Student: The target is bacterial acyl carrier protein: MAEVFDRVRKVICEQLSVTEGEVSEDKRFQEDLNADSLDVVELIMALEEEFGIEIPDDDVANMKTVGDVSGYVASKV

The starting nanobody, numbered sequentially along its chain, is: QLQLVESGGGLVQAGGSMRLSCAASRNVRRYIVGWHRQAPGKQRELVAKILRGAIEYADSVKGRFTISRDNTKNTVYLQMNSLKVEDTAVYYCAARSYSSEDPYWGQGTQVTVSS

Here is the predicted structure of the unmutated complex.
Amino acid sequence: MAEVFDRVRKVICEQLSVTEGEVSEDKRFQEDLNADSLDVVELIMALEEEFGIEIPDDDVANMKTVGDVSGYVASKV
Amino acid sequence: QLQLVESGGGLVQAGGSMRLSCAASRNVRRYIVGWHRQAPGKQRELVAKILRGAIEYADSVKGRFTISRDNTKNTVYLQMNSLKVEDTAVYYCAARSYSSEDPYWGQGTQVTVSS
Repeated sequence: MAEVFDRVRKVICEQLSVTEGEVSEDKRFQEDLNADSLDVVELIMALEEEFGIEIPDDDVANMKTVGDVSGYVASKV
Repeated sequence: QLQLVESGGGLVQAGGSMRLSCAASRNVRRYIVGWHRQAPGKQRELVAKILRGAIEYADSVKGRFTISRDNTKNTVYLQMNSLKVEDTAVYYCAARSYSSEDPYWGQGTQVTVSS
């Protein structure tokens, strides 16, 4: 779980150009990390590549926070 | 190599509607596909873009234009309603993969809005 979160956080920092200190599970991509809806989808695609998974568009639509994403990824690895 | 072909441009009266199509030579589901426009003497500007289910519009067209995608036809559309003379421009389709900075461009289609 912590290893998954650390890997997710690194991808978030790279894709959204934010620091690790800005990234915690309660942060919202749009409101707190200044990501627009395309930035979020680009992030999701980077995570799909990092973890070798495919995230359906319906599930992507429900991912509002870092915790939503890290929890989803953890459930698939 | 990805090829993009725009169609649907022409002359329309102000207040009218027009639909542009961008046909891609292969599936573009994992591409950011966008419409850009360039009016005479102005810089090219983003109008709308789509990636999977995410859509963004320029403020100047919000509420009047709608971008959509039909993945079964490898085609992206721009429905333009309530057209204004200032929408007159050459409209370009562009696509880039999410991991690349270099887009592919179509040839452009002229849209002329008369008063």

Tutor: All structures and outcomes here come from comparing computed predictions, not from measurements.

Student: The first trial makes R30->F in the binder's CDR1 and R96->P in CDR3. What happens?

Tutor: R30 rests on target M45 and forms a salt bridge with target E48, while R96 pairs with target E42. Computed binding goes down sharply, and the complex becomes uncertain. Lost charge pairing or a loop distorted by proline could be responsible.

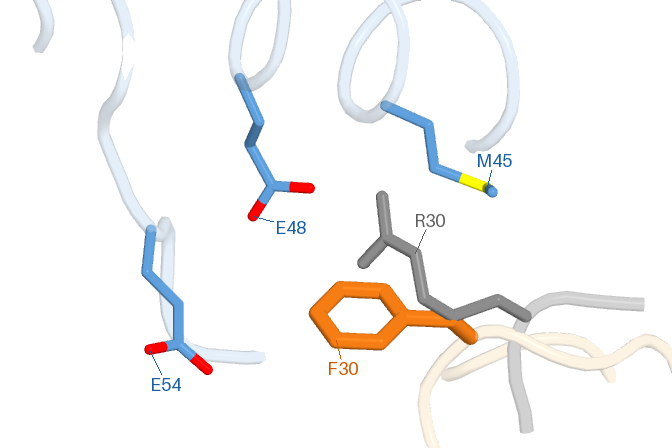
R30->F is shown near target M45, E48 and E54, with the old side chain gray, the new one orange and target residues blue. Here and below, any dashes link polar atoms that lie close in one sampled model; the description keeps to bonds found in a majority of the models.

Student: What about R52->A alone, in CDR2?

Tutor: R52 lies against target V41, M45 and D57, forms salt bridges with E48 and D57, and hydrogen-bonds to the target's I55 backbone. The variant ranks far lower, with no reliable placement. Alanine presumably cannot replace either arginine's long stem or its charged tip.

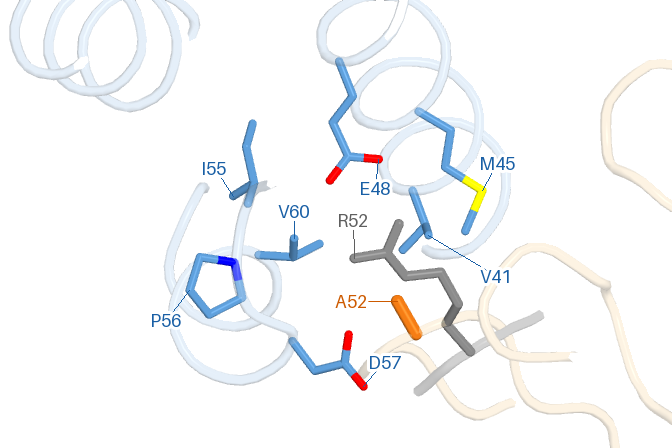
R52->A is shown with target V41, M45, E48, I55 and D57.

Student: And R30->N, at the arginine touching target M45 and E48?

Tutor: Computed binding holds about level, so the start remains the running best. Asparagine keeps the M45 contact and loses the salt bridge, suggesting that this charge pair is dispensable.

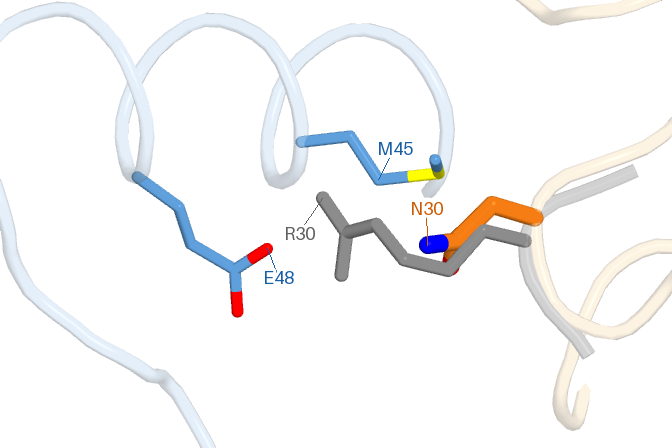
R30->N appears beside target M45 and E48.

Student: How does Y98->E in CDR3 fare?

Tutor: Y98 covers target M45 and A46 and hydrogen-bonds to target E49. The change ranks about the same and is not kept. Glutamate still meets M45 and A46, which may be enough, although it brings a like charge near E49 and binder R29 loses its salt bridge to target D57.

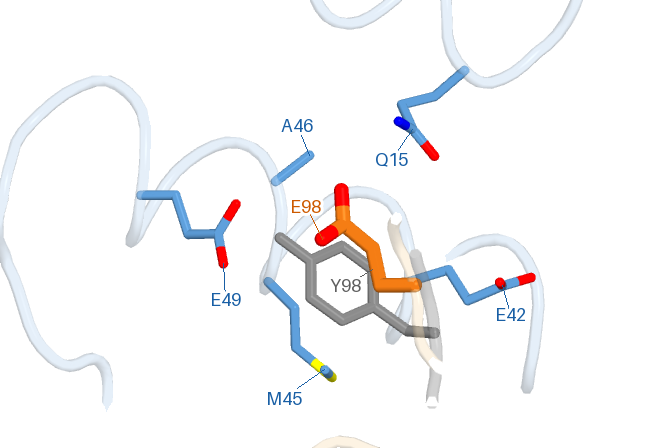
Y98->E is drawn with target E42, M45, A46 and E49.

Student: What if R30->V comes with R52->S?

Tutor: Both arginines touch target M45 and pair with E48, and R52 also reaches target V41, I55 and D57. Computed binding goes far down, leaving no trustworthy pose. The earlier alanine result suggests that losing R52 could suffice, though this trial does not separate the changes.

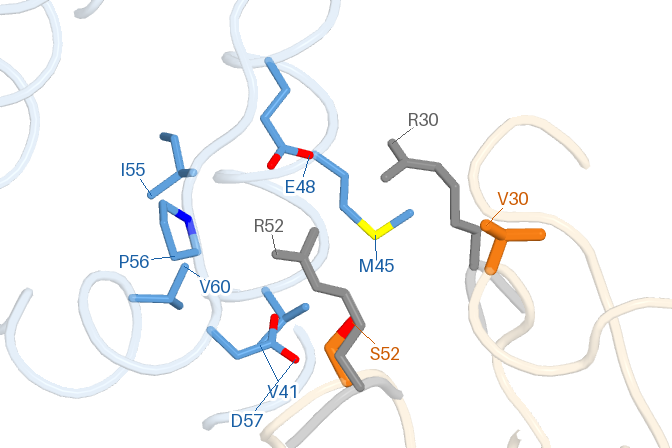
R52->S and R30->V are laid onto the earlier design's pose near target M45, E48 and D57.

Student: What does I50->Y do in CDR2?

Tutor: I50 only grazes target L38. The variant ranks higher and becomes the running best. Tyrosine makes no consistent target contact, and binder E56 loses its contacts with target D36, S37 and L38, so the contacts do not explain the gain.

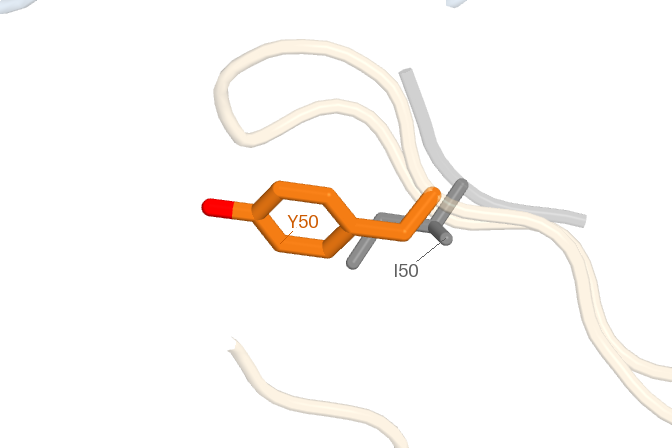
I50->Y is shown with no target residue close enough to draw.

Student: How about R30->F, R52->H and Y98->K together?

Tutor: All three original residues touch target M45, both arginines pair with target E48, and R52 also bonds to target D57 and I55. This ranks far lower, without a dependable pose. Histidine is shorter than arginine and mostly neutral, so it probably cannot supply those bonds, but the other changes may contribute.

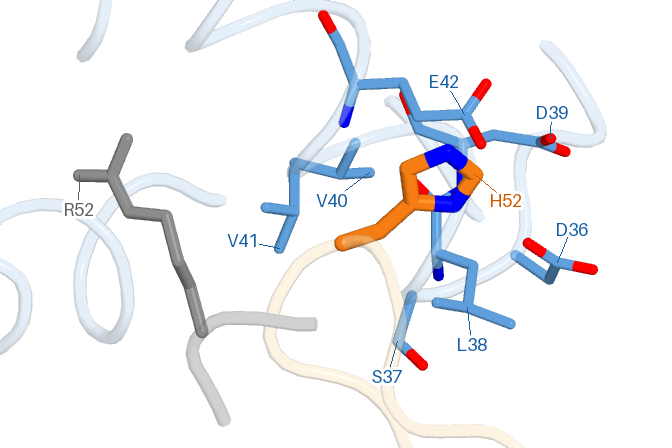
R52->H is laid onto the earlier design's pose, with target L38, V41 and E42.

Student: What comes of R29->H, A54->T and Y98->N?

Tutor: Binder R29 pairs with target E54 and D57, binder A54 sits against target S37 and L38, and Y98 covers target M45 and A46. Computed binding goes down. Histidine only brushes D57, threonine keeps alanine's contacts, and asparagine retains just M45. Lost salt bridges and reduced packing are both plausible causes.

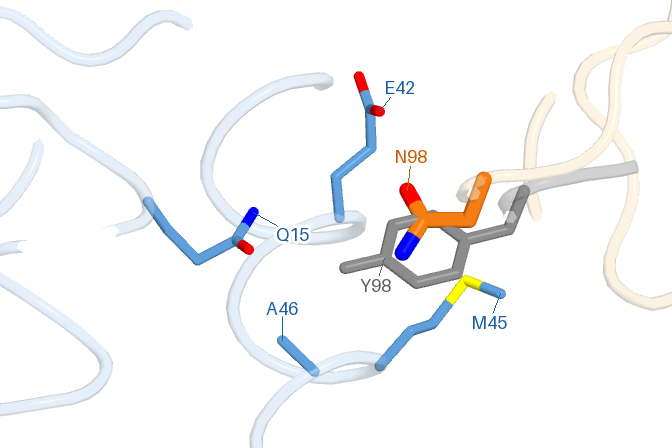
Y98->N appears with target E42, M45 and A46.

Student: And I55->R with Y98->L?

Tutor: The binder's I55 scarcely reaches target S37, while Y98 lies on target M45 and A46. Computed binding goes up, and both changes join the running best. R55 makes a backbone hydrogen bond with S37, L98 meets target E42 and M45, and binder E56 regains contact with target D36 and hydrogen-bonds to S37. Either the added bonds or leucine's nonpolar fit could account for it.

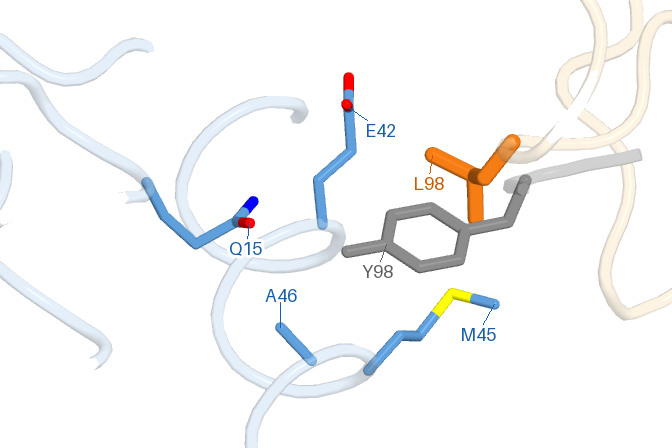
Y98->L is shown against target E42, M45 and A46.

Student: Does I32->V in CDR1 matter?

Tutor: I32 lightly touches target L38 and E42. The rank is essentially unchanged, so isoleucine stays. Valine makes the same glancing contacts, suggesting that the extra carbon does little.

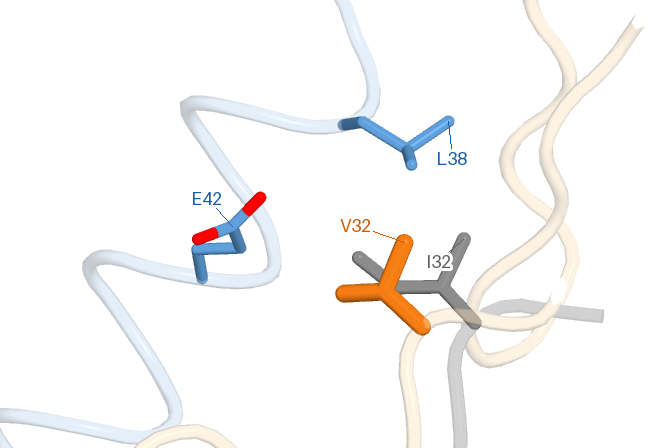
I32->V is drawn near target L38 and E42.

Student: What about L51->F and A54->F in CDR2?

Tutor: L51 nestles among L38, V41, E42 and M45 on a target helix, and A54 adjoins target S37 and L38. The pair ranks far lower, and its placement is unreliable. One or both rings may be too bulky to sit so close to the helix.

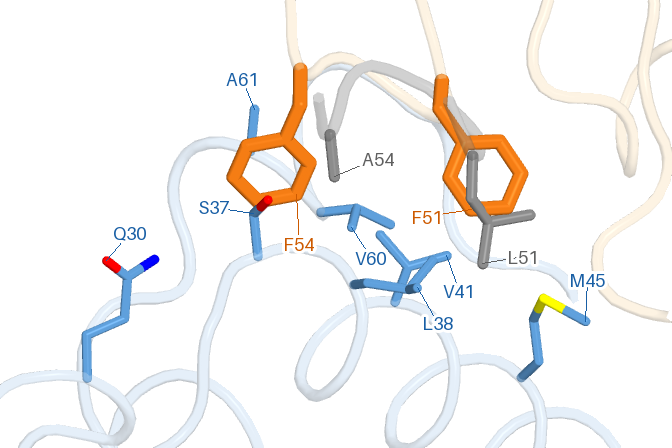
A54->F and L51->F appear with target S37, L38, V41 and M45.

Student: And K49->M, where the binder's lysine leans on target L38?

Tutor: Computed binding stays about where it is, and the change is not carried forward. Methionine also leans on L38, so the contact probably depends on the side chain's nonpolar length more than its charge.

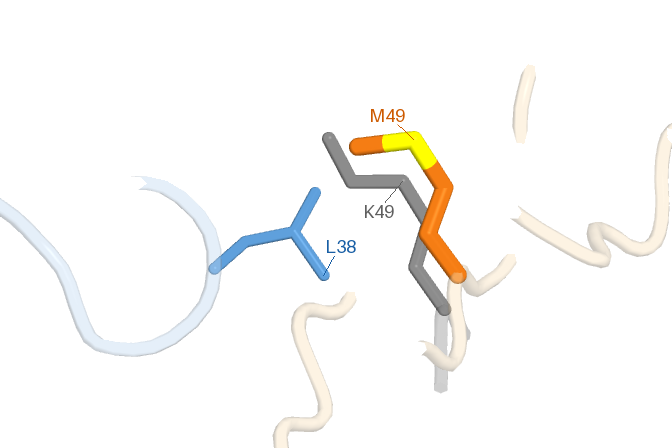
K49->M is shown beside target L38.

Student: How do K49->R, L51->I and R52->K do together?

Tutor: K49 touches target L38, L51 lies along the same helix, and R52 links target E48, I55 and D57. Computed binding goes down steeply, with no convincing pose. Each change preserves chemical class, so exact shape seems to matter for at least one.

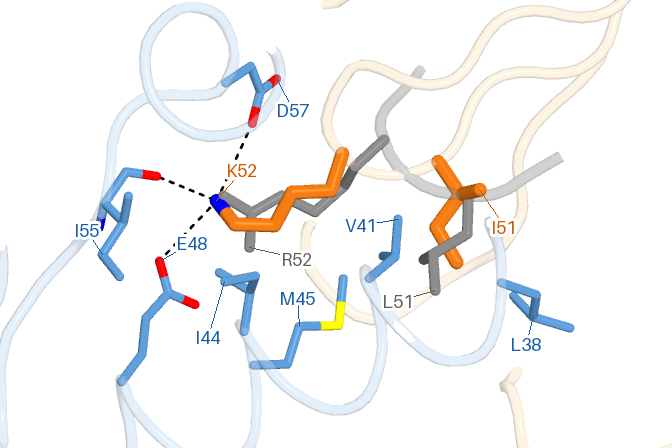
R52->K and L51->I are drawn with target L38, V41, M45, E48 and D57.

Student: What happens with I32->V, L98->W and S99->N?

Tutor: I32 skims target L38 and E42, L98 rests on target E42 and M45, and S99 has no stable contact. This ranks higher, and all three enter the running best. Tryptophan spreads over target M45, A46 and E49, N99 brushes E49, V32 keeps its light contacts, and binder R96 regains its salt bridge to target E42. Since I32->V alone changes little, the CDR3 changes are the likelier source, perhaps through the broad ring's coverage of the helix.

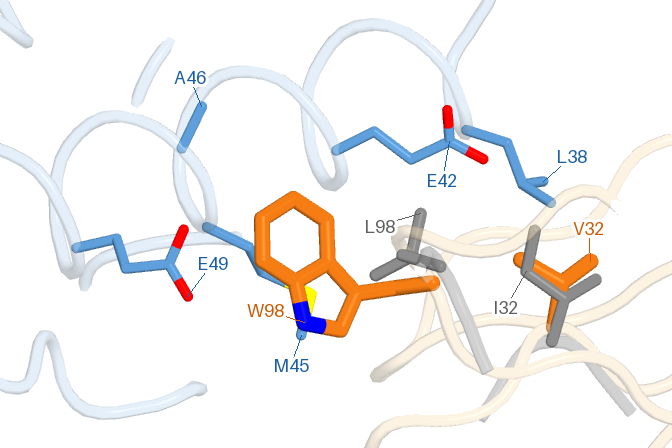
L98->W and I32->V appear with target L38, E42, M45, A46 and E49.

Student: And R29->G with R55->Y?

Tutor: R29 pairs with target D57, and R55 has its backbone hydrogen bond with target S37. The variant ranks far lower. Glycine makes no lasting contact, and tyrosine only grazes target S37 and L38. Removing two positive charges may hurt against this acidic target, and glycine may also loosen CDR1.

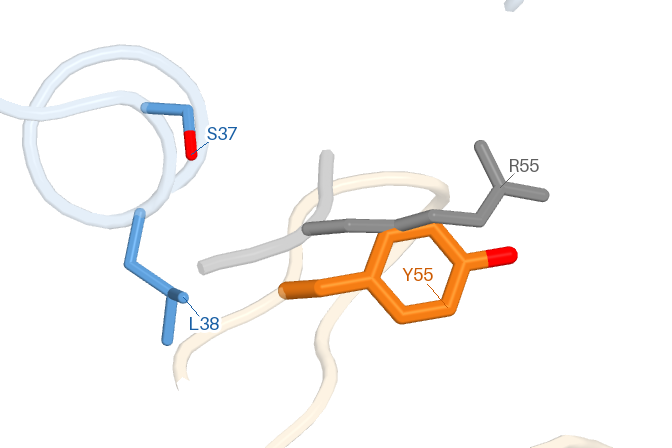
R55->Y is shown near target S37 and L38.

Student: What does L51->W do by itself?

Tutor: L51 fits against target L38, V41 and M45. Computed binding goes far down, and no clear pose emerges. Tryptophan is probably too large for this nonpolar patch.

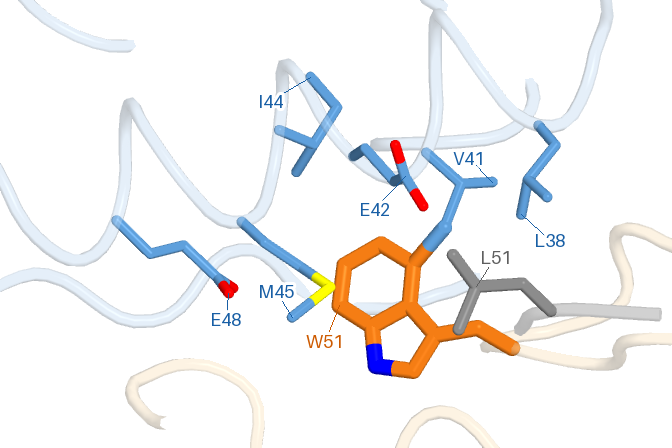
L51->W is drawn among target L38, V41, E42 and M45.

Student: How about E56->D and W98->F?

Tutor: Binder E56 touches target D36 and L38 and hydrogen-bonds to the side chain and backbone of target S37. W98 covers target M45, A46 and E49. The pair ranks lower. Aspartate loses those contacts yet stays near the negative D36, while phenylalanine keeps tryptophan's partners and binder L51 gains target E42. The shorter acid may be the cause, but E56 also loses contacts in the higher-ranking I50->Y variant, so the smaller ring could matter too.

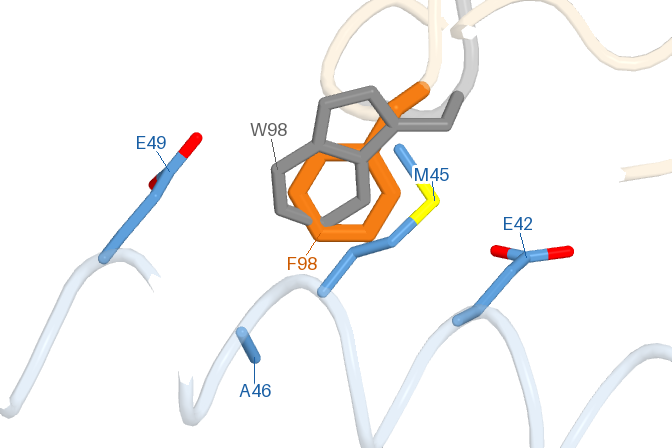
W98->F appears with target E42, M45, A46 and E49.

Student: What about R52->K alone?

Tutor: R52 rests on target V41 and M45, pairs with E48 and D57, and bonds to the target's I55 backbone. Computed binding goes down a long way. Lysine keeps all of these except M45. Elsewhere, binder R29 switches from target D57 to E48, binder R55 loses its bond with target S37, and binder E56 stops packing against target D36. Arginine's flat, branched tip may position the binder in a way that charge alone cannot.

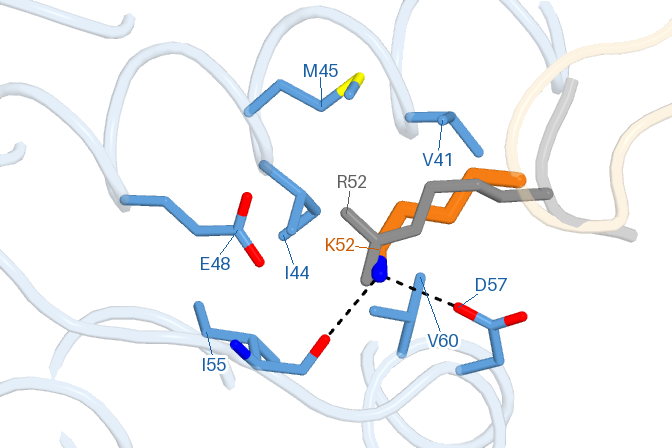
R52->K is shown with target V41, M45, E48, I55 and D57.

Student: And R29->Y, R52->W and R55->S?

Tutor: R29 pairs with target D57, R52 holds its network around target E48 and D57, and R55 bonds with target S37. This ranks far lower, with the pose unresolved. Losing three arginines probably suits the acidic surface poorly, though no single change can be blamed.

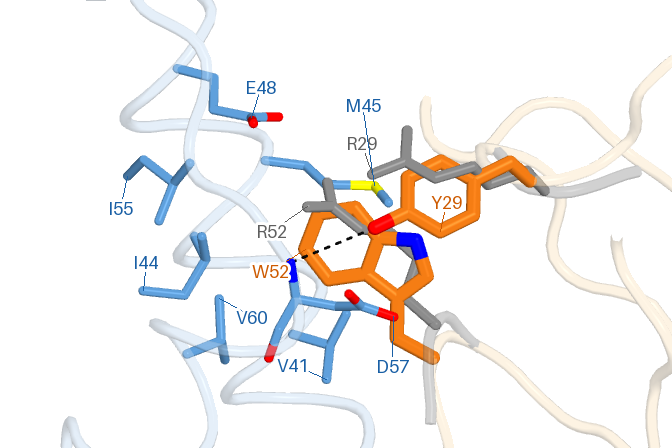
R52->W and R29->Y are drawn near target M45, E48, I55 and D57.

Student: Which design ranks highest overall?

Tutor: The one carrying I32->V, I50->Y, I55->R, Y98->W and S99->N ranks far higher than the start, and its interface is confidently predicted. Its sequence is: QLQLVESGGGLVQAGGSMRLSCAASRNVRRYVVGWHRQAPGKQRELVAKYLRGAREYADSVKGRFTISRDNTKNTVYLQMNSLKVEDTAVYYCAARSWNSEDPYWGQGTQVTVSS

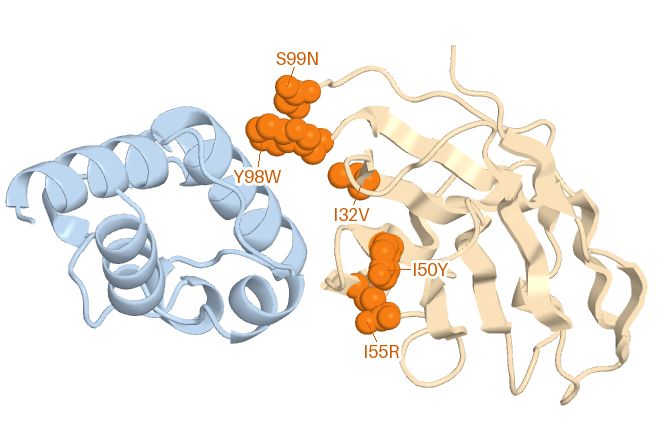
The whole final complex shows the target in pale blue and the binder in pale orange, with side chains that differ from the start as orange spheres.

Student: So what does this target want from a binder?

Tutor: The predictions favor nonpolar packing along target L38, V41 and M45, bordered by positive charges that meet its acids. On the binder, that means arginine at 52, where even lysine falls far short, and leucine at 51. They also favor designs with a broad tryptophan at 98, arginines at 29, 55 and 96, and a glutamate at 56 long enough to reach target S37, though that evidence comes from combined changes. Tyrosine at 50 helps for reasons the contacts leave open.

Binder positions 30, 32 and 49 tolerate asparagine, valine and methionine, respectively. The predictions argue against replacing R52, crowding the target helix with a ring at binder position 51 and possibly 54, or removing several interface arginines at once.